# Maturing a Nanobody Against an Acyl Carrier Protein

The target is the acyl carrier protein from *Mycolicibacterium gadium*. Both the structures and the binding outcomes described here were computed by models; none was measured in a laboratory.

Target sequence: APVQQRKKLVLEYLRNTVAEVTRVDASEVREEAGFFDLGMDSLMAVELRCRLEQAVGKELPATLAMDFPRLTDVADYLLGEVLNLNEKAGAQLAAAPASLAGAATDEPIA

Starting binder, a nanobody, with residues numbered sequentially along each chain: QVQLVESGGGLVQPGRSLRLSCAASGYTISNAIVAWYRQAPGKQRELVASIFGDGYTYYADSVKGRFTISRDNGKNTVYLQMNSLKPEDTAVYYCNVGFDSYWGQGTQVTVSS

Computed backbone of the complex, before any changes:
């Protein structure tokens, strides 16, 4: 459902962005590929981090490509640590009206 | 207080166009990942299109070439332009910000003779 579709979305973004940064064809960038196996050097890693920061609207660690050296590693990091707005807010919405695609709308914590 | 309000749905004949809007209040969407999902009766909600903070766009195969997602930061609004509509596009369309963090109530699109 949405969780798997979110990972697919992030991986698609990463594949295209890594392809542009490393100047390889996107069809050659597999999801399990290591960045440095694709020819990424330290300057390219900085460029990747900068592009990802712009795409997600948050600061990312300077060591991103070293800490998470595969596309799937970065995707999992983004989904689990960076893009989870509700968990960082703690209790967020008093009143998302209808909140949600048929989900409970009056839960302030959701 | 974050609210997302979808609008622009309706009943149209096949081959026609609609433009959906997702207006945000209480949250600035210019740097957020915004997605459109749809859910037809009896089916799971499916990702249709998304736009990232840097302008990258994604489209499901079923809508590529017919739908266009865009963002107007001045109006804090994301759009889905839907051209060449087919009966298979009939669904409730939902706007999502922040990967399930905020959802709108949905707007119905019905494509039928």

## 1. Isoleucine 33 to leucine, tyrosine 56 to tryptophan, aspartate 100 to asparagine

Compared with the best design so far, here the starting binder, this triple mutant was predicted to bind more weakly. It was set aside.

Ile33, in the first binding loop (CDR1), had packed against the target's Leu83; Leu33 made only a marginal contact with the target's Ala55. In the second loop (CDR2), Tyr56 had packed on the target's Tyr13 and Asn16 and hydrogen-bonded to Asn16. Trp56 packed on Glu12 and Tyr13 instead, without that hydrogen bond. In the third loop (CDR3), Asn100 packed on the target's Glu87, where Asp100 had only grazed Arg6 and Asn86. The whole binder also shifted. The lost polar contact at Asn16 may have contributed, but the three mutations cannot be separated.

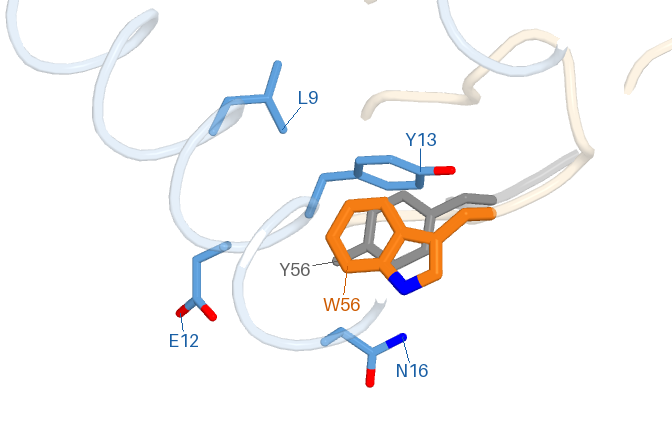
Tyrosine 56 to tryptophan, with the old side chain in gray, the new one in orange and the target's Leu9, Glu12, Tyr13 and Asn16 in blue. The close-ups each come from a single predicted structure, whose polar contacts are dashed; the text goes by what most predictions agree on, which may be fewer bonds.

## 2. Glycine 98 to phenylalanine, aspartate 100 to methionine, serine 101 to histidine

In this CDR3 mutant, the bond with the target was predicted to be much weaker than in the best design so far. The starting binder remained the reference.

Before the change, all three residues touched the target only lightly: Gly98 near Leu83, Asp100 near Arg6 and Asn86, and Ser101 near Asn86 and Gln92. The model found no dependable placement for the mutant, so its new contacts cannot be read. One possible reason is crowding, since phenylalanine is far bulkier than glycine.

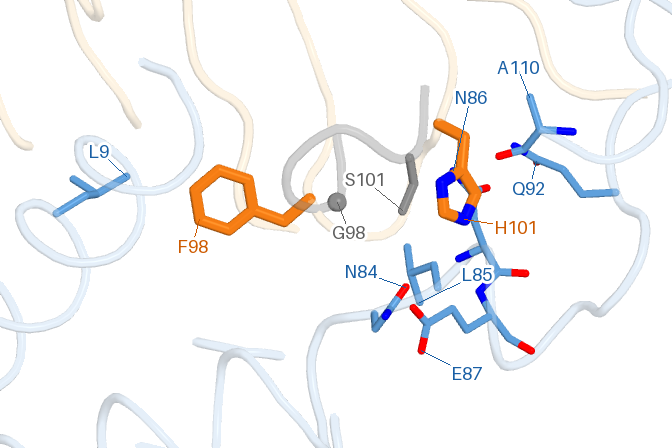
Glycine 98 to phenylalanine and serine 101 to histidine, laid onto the earlier pose near the target's Leu85, Asn86, Glu87 and Gln92.

## 3. Tyrosine 27 to lysine, phenylalanine 52 to histidine

Given these two mutations, the binder was expected to bind the target much worse. Neither was kept.

Tyr27, in CDR1, had no steady contact with the target. Phe52, in CDR2, had more to lose: it packed on the target's Leu9, Tyr13 and Ala55. Histidine is aromatic too, but smaller and more polar, so it may have suited this largely greasy patch less well. The mutant's own placement was too uncertain to show what replaced those contacts.

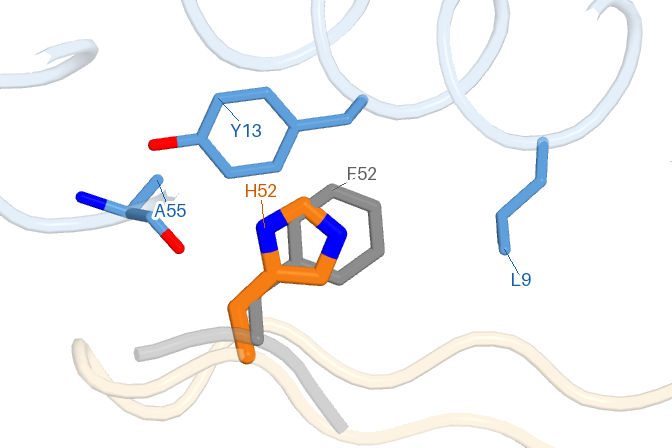
Phenylalanine 52 to histidine, laid onto the earlier pose beside the target's Leu9, Tyr13 and Ala55.

## 4. Aspartate 54 to asparagine, serine 101 to glycine

Set against the best design so far, this double mutant was predicted to be much weaker. The starting binder still stood.

Asp54, in CDR2, had hydrogen-bonded to the target's Tyr13 and packed on Tyr13, Gln54 and Ala55. Asparagine is almost the same size but carries no charge, which suggests that the negative charge may matter here. Ser101, in CDR3, had made only light contact with Asn86 and Gln92, and glycine removed its side chain. With no reliable pose for the mutant, the share of each mutation is unknown.

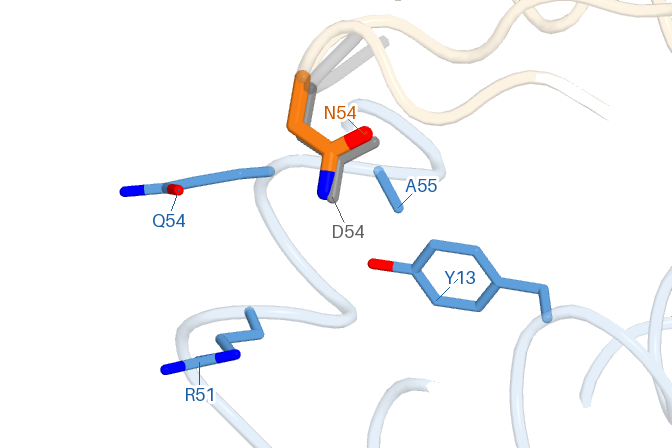
Aspartate 54 to asparagine, laid onto the earlier pose near the target's Tyr13, Arg51, Gln54 and Ala55.

## 5. Glycine 98 to aspartate, serine 101 to isoleucine

In this mutant, the bond with the target was predicted to be stronger than in the best design so far. Both mutations were carried forward.

Gly98 had only brushed the target's Leu83. Asp98 packed on Leu83 and formed a salt bridge with Lys58, a pairing of opposite charges that probably helped. Ile101 packed on the target's Glu87, replacing serine's faint contacts with Asn86 and Gln92. The binder's overall position shifted as well, so the gain cannot be assigned to one residue.

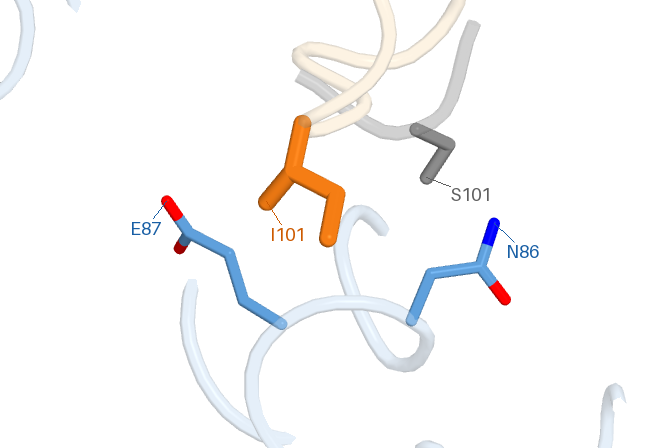
Serine 101 to isoleucine, with the old binder laid onto the new pose near the target's Asn86 and Glu87.

## 6. Phenylalanine 52 to tyrosine, glycine 53 to proline

Given this CDR2 pair, the binder was expected to bind the target much worse. The mutant from trial 5 stayed in front.

Phe52 had been packing on the target's Leu9 and Tyr13, while the backbone of Gly53 shared a hydrogen bond with the backbone of the target's Ala55. Tyrosine adds a polar hydroxyl to phenylalanine's ring, and proline puts a side chain where glycine has none. That added bulk may have disturbed the close backbone contact, though the model gave no trustworthy new interface to confirm it.

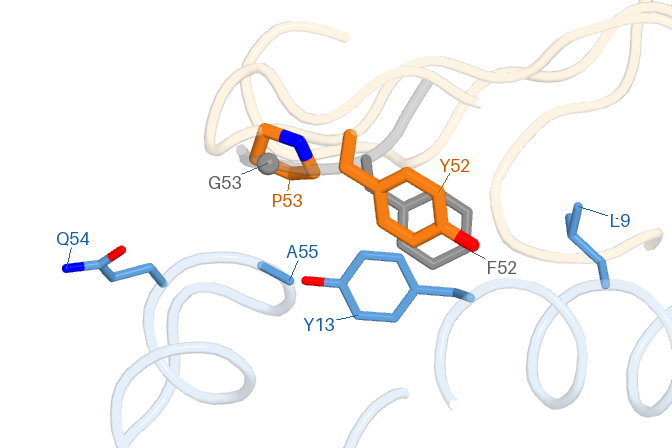
Phenylalanine 52 to tyrosine and glycine 53 to proline, near the target's Leu9, Tyr13, Gln54 and Ala55.

## 7. Tyrosine 58 to arginine, aspartate 98 to arginine

Against the best design so far, this double mutant was predicted to be much weaker, and it was dropped.

Tyr58, in CDR2, had packed on the target's Leu9. Asp98 had held its salt bridge with Lys58 and packed on Leu83. Arginine at position 98 reverses the charge, placing positive near positive, so repulsion from the target's Lys58 is a likely contributor. Because Tyr58 changed at the same time, the blame cannot be divided.

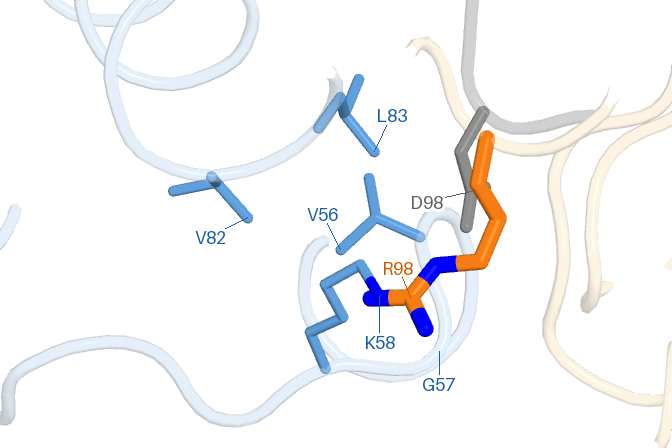
Aspartate 98 to arginine, laid onto the earlier pose near the target's Lys58, Val82 and Leu83.

## 8. Phenylalanine 52 to proline, glycine 53 to tyrosine

In this mutant, the bond with the target was predicted to be much weaker than in the best design so far. CDR2 therefore kept its earlier sequence.

The two mutations replaced the aromatic residue that packed on the target's Leu9 and Tyr13, and put a large side chain at the glycine whose backbone bonded to that of Ala55. Proline has no aromatic ring and is much smaller than phenylalanine, so lost packing is a plausible cause. No settled pose emerged to test that idea.

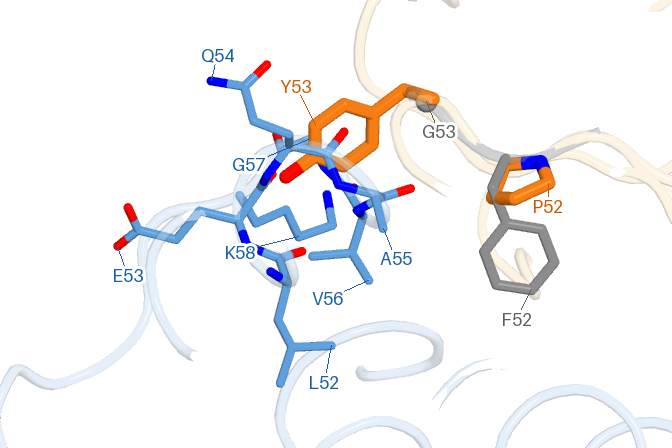
Phenylalanine 52 to proline and glycine 53 to tyrosine, laid onto the earlier pose near the target's Gln54, Ala55 and Val56.

## 9. Asparagine 31 to serine, threonine 57 to leucine, tyrosine 58 to histidine

Given these three mutations, the binder was expected to bind the target better. All three joined the best design so far.

In CDR1, Ser31 kept the backbone-to-backbone hydrogen bond that Asn31 had made with the target's Gly57. In CDR2, residue 57 had no steady target contact before or after. His58 still packed on the target's Leu9, as Tyr58 had, and added a hydrogen bond to Glu12. That extra polar contact may explain part of the gain. Elsewhere, Asp100 now packed on the target's Asn86.

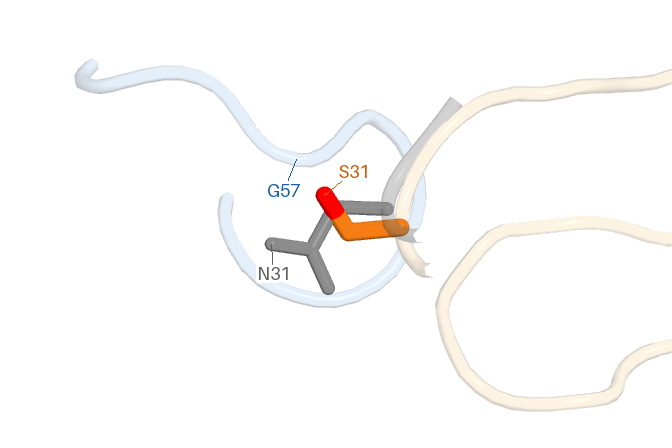
Asparagine 31 to serine, beside the target's Gly57.

## 10. Phenylalanine 52 to isoleucine, aspartate 98 to leucine

Compared with the best design so far, this double mutant was predicted to be much weaker. It went no further.

Phe52 had packed on the target's Leu9 and Tyr13; isoleucine is greasy but not aromatic. Asp98 had paired with Lys58 while packing on Leu83. Leucine might still pack, but it has no charge with which to form the salt bridge, a likely cost. The prediction does not reveal which substitution mattered more.

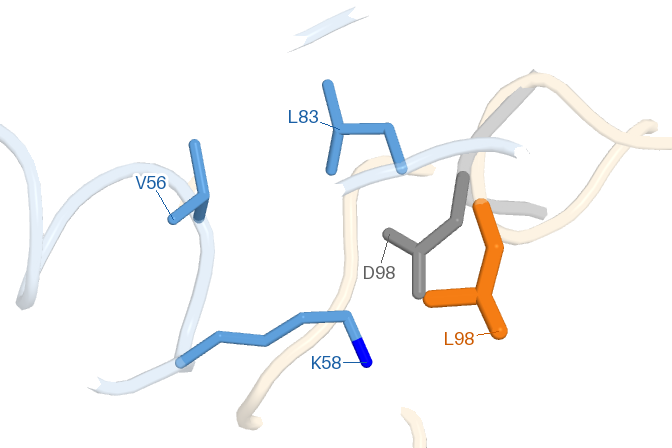
Aspartate 98 to leucine, laid onto the earlier pose near the target's Val56, Lys58 and Leu83.

## 11. Serine 31 to arginine, glycine 53 to histidine, phenylalanine 99 to tryptophan

In this mutant, the bond with the target was predicted to be much weaker than in the best design so far, which was left unchanged.

Ser31 and Gly53 had made backbone-to-backbone hydrogen bonds with the target's Gly57 and Ala55. Phe99, in CDR3, had packed on Arg6, Leu9, Val10, Leu79 and Leu83, with its backbone hydrogen-bonded to Arg6. All three replacements are larger, so crowding is a reasonable suspicion, but nothing isolates the position responsible.

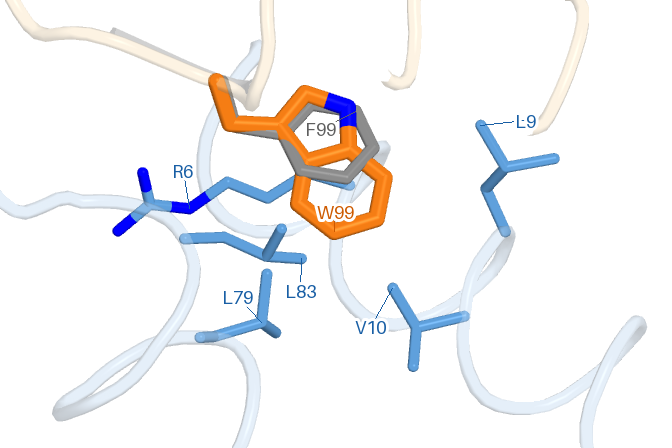
Phenylalanine 99 to tryptophan, laid onto the earlier pose among the target's Arg6, Leu9, Val10, Leu79 and Leu83.

## 12. Glycine 53 to phenylalanine, histidine 58 to arginine

Given this CDR2 pair, the binder was expected to bind the target much worse. The mutant from trial 9 remained the reference.

Gly53 had supplied the backbone bond to the target's Ala55, and His58 had packed on Leu9 while hydrogen-bonding to Glu12. Arginine's positive charge might seem suited to the negatively charged Glu12, so charge alone does not account for the result. The bulk added at position 53 may have been the greater problem, but the contacts cannot settle this.

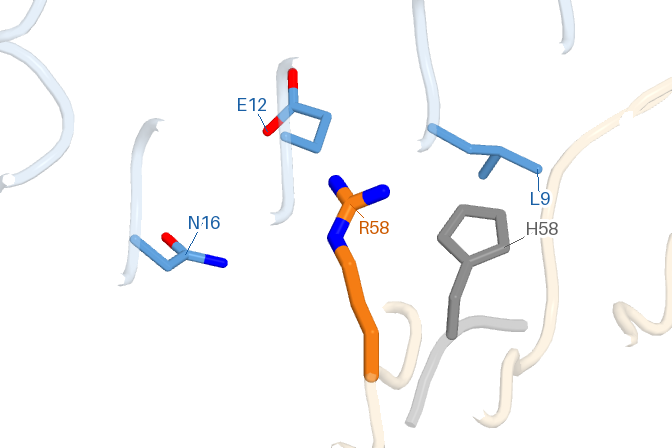
Histidine 58 to arginine, near the target's Leu9, Glu12 and Asn16.

## 13. Tyrosine 27 to phenylalanine, phenylalanine 52 to leucine

Measured against the best design so far, this double mutant was predicted to be much weaker. Both mutations were discarded.

Tyr27 had made only a slight contact with the target's Lys58, and phenylalanine differs from it by just a hydroxyl. Phe52 had packed on Leu9 and Tyr13. Leucine is greasy but lacks an aromatic ring, so it may have filled that site less well.

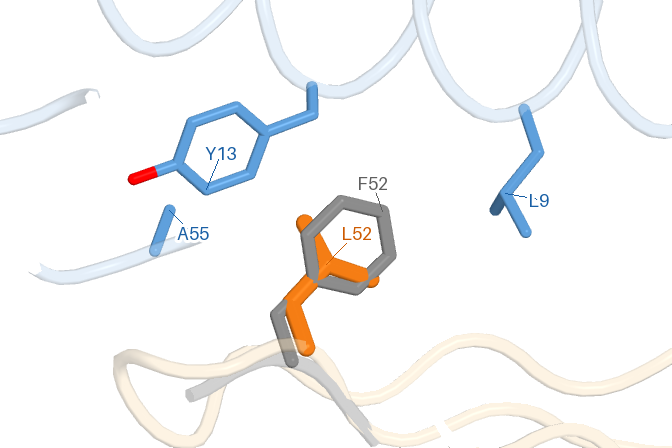
Phenylalanine 52 to leucine, laid onto the earlier pose beside the target's Leu9, Tyr13 and Ala55.

## 14. Phenylalanine 99 to proline, aspartate 100 to proline

In this CDR3 mutant, the bond with the target was predicted to be stronger than in the best design so far. Both prolines were carried forward.

Phe99 gave up its backbone hydrogen bond to the target's Arg6 and its broad packing; Pro99 packed on Lys58, Val82 and Leu83. Asp100 had bonded to Asn86, whereas Pro100 only skimmed Leu85. The binder shifted, losing Asp98's salt bridge with Lys58 and a backbone bond between Asp54 and Gln54. In CDR2, Ser50 gained packing on Leu9, Phe52 on Ala55 and Tyr56 on Asn16. With losses and gains on both sides, the contacts do not clearly explain the improvement.

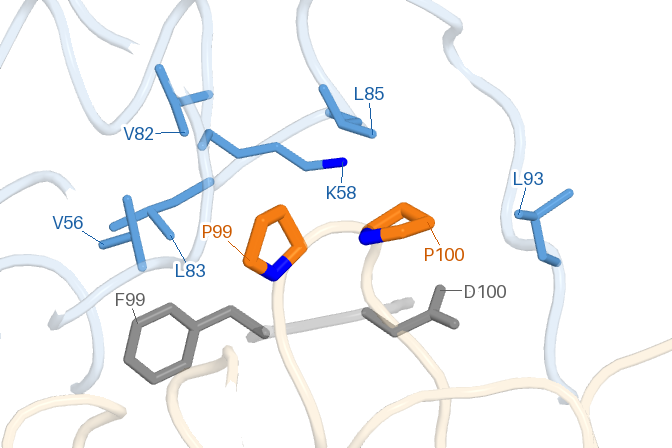
Phenylalanine 99 and aspartate 100 to proline, with the old binder laid onto the new pose near the target's Lys58, Val82, Leu83 and Leu85.

## 15. Tyrosine 56 to aspartate, asparagine 96 to tyrosine

Given these mutations, the binder was expected to bind the target much worse. Neither was retained.

Tyr56 had hydrogen-bonded to the target's Glu12 and Asn16 and packed on both, as well as on Tyr13. Aspartate is smaller and negatively charged, so repulsion from Glu12 may have added to the lost packing. Asn96, in CDR3, had hydrogen-bonded to Arg6, and its replacement was much larger.

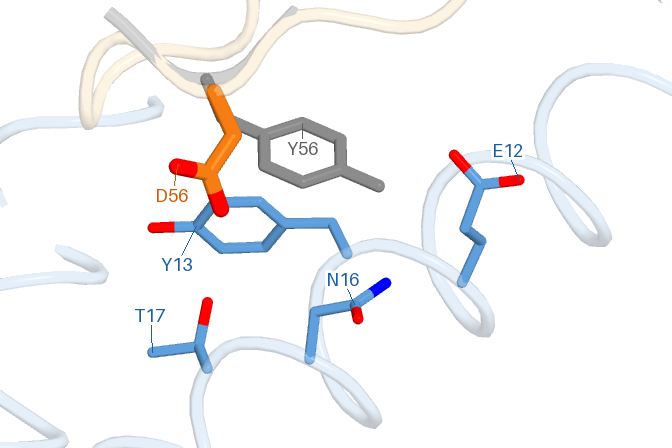
Tyrosine 56 to aspartate, laid onto the earlier pose near the target's Glu12, Tyr13 and Asn16.

## 16. Phenylalanine 52 to tyrosine, glycine 53 to methionine, aspartate 98 to glutamate

Relative to the best design so far, this triple mutant was predicted to be much weaker, and it was rejected.

Phe52 had packed on the target's Leu9, Tyr13 and Ala55, and Gly53 had kept its backbone bond to Ala55. Asp98 now formed its salt bridge with Arg6 and packed on Leu83. Glutamate preserves the negative charge but is longer, so charge loss cannot be the cause. Added size at one or more positions is possible.

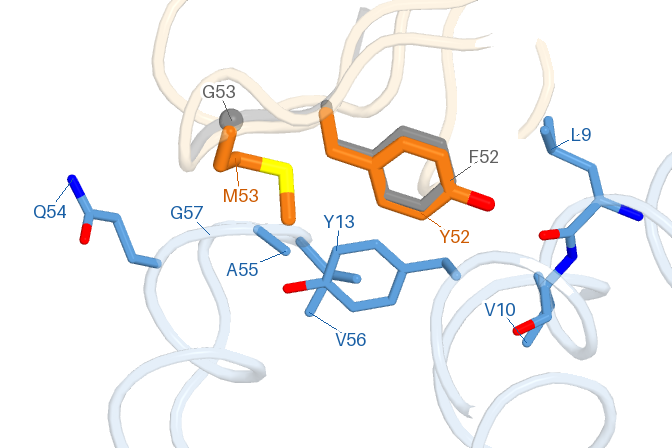
Phenylalanine 52 to tyrosine and glycine 53 to methionine, laid onto the earlier pose near the target's Leu9, Tyr13 and Ala55.

## 17. Serine 50 to threonine, phenylalanine 52 to tyrosine

In this mutant, the bond with the target was predicted to be much weaker than in the best design so far. CDR2 again stayed as it was.

Ser50 had packed on the target's Leu9, next to Phe52's contacts with Leu9, Tyr13 and Ala55. Each mutation adds only a small group, and the old contacts alone do not explain so large a predicted drop.

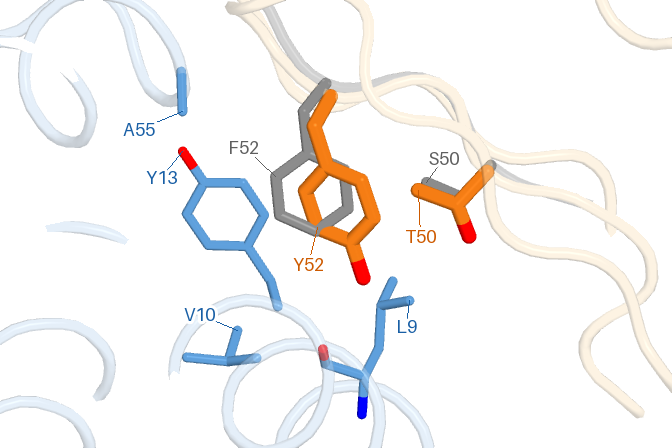
Serine 50 to threonine and phenylalanine 52 to tyrosine, laid onto the earlier pose near the target's Leu9, Tyr13 and Ala55.

## 18. Phenylalanine 52 to tyrosine, tyrosine 56 to valine, asparagine 96 to tyrosine

Given this trio, the binder was expected to bind the target much worse. The mutant from trial 14 held its place.

Tyr56 had combined packing with hydrogen bonds to the target's Glu12 and Asn16. Valine's side chain is small and nonpolar and cannot make those bonds, a probable loss. Phe52's packing and Asn96's hydrogen bond to Arg6 were disturbed at the same time, so the effect remains shared.

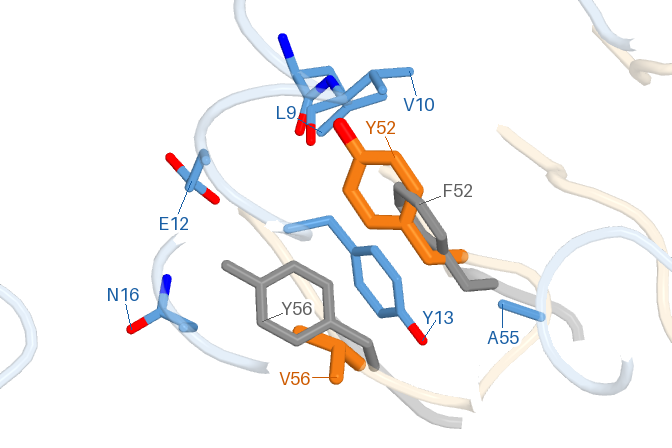
Phenylalanine 52 to tyrosine and tyrosine 56 to valine, laid onto the earlier pose near the target's Leu9, Glu12, Tyr13 and Asn16.

## 19. Serine 31 to arginine, aspartate 54 to glycine

Next to the best design so far, this double mutant was predicted to be much weaker. It was not adopted.

Ser31 had bonded through its backbone to that of the target's Gly57. Asp54 had hydrogen-bonded to Tyr13 and packed on Tyr13, Gln54 and Ala55. Glycine has neither the charge nor the side chain to replace Asp54's contacts, which probably hurt, though arginine's extra bulk at position 31 may also have contributed.

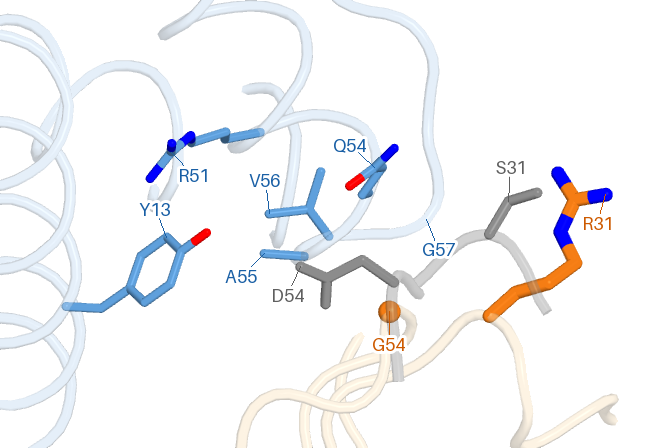
Serine 31 to arginine and aspartate 54 to glycine, near the target's Tyr13, Gln54, Ala55 and Gly57.

## The best design overall

The mutant from trial 14 finished as the best design, with predicted binding far stronger than the starting binder's. It combined the mutations kept from trials 5, 9 and 14.

Final binder sequence: QVQLVESGGGLVQPGRSLRLSCAASGYTISSAIVAWYRQAPGKQRELVASIFGDGYLHYADSVKGRFTISRDNGKNTVYLQMNSLKPEDTAVYYCNVDPPIYWGQGTQVTVSS

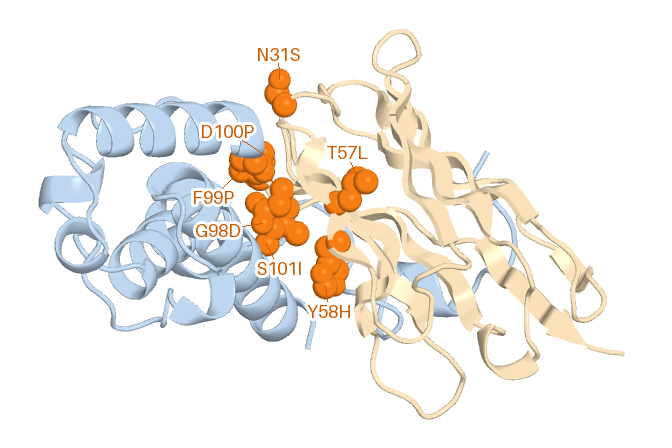
The whole final complex, with the target in pale blue, the binder in pale orange and the side chains that differ from the start as orange spheres.

## What this target wants from a binder

Every mutant changed at least two residues, so these lessons are what the predictions favor, not proven effects of single positions.

CDR2 carried much of the modelled interface. Position 52 favored phenylalanine, packed on the target's Leu9, Tyr13 and Ala55; histidine, tyrosine, proline, isoleucine and leucine all appeared in much weaker mutants. Position 53 favored glycine, and every larger residue tried there coincided with a large loss. Position 54 favored aspartate over asparagine or glycine. Position 56 favored tyrosine, which can both pack and hydrogen-bond near Glu12 and Asn16. At position 58, histidine arrived with a gain, while arginine appeared only in losing mutants.

In CDR1, a small serine at position 31 suited the backbone contact with Gly57, and arginine did not fare well. In CDR3, aspartate at position 98 could pair with Lys58 or Arg6; arginine, leucine and even glutamate came with losses. Asparagine 96, bonded to Arg6, was better left alone than changed to tyrosine. Prolines at 99 and 100 and isoleucine at 101 came with gains, for reasons the contacts only partly show.

The predictions therefore favor an aromatic, snugly packed CDR2, a negative charge facing the target's basic residues, and little added bulk where backbones meet.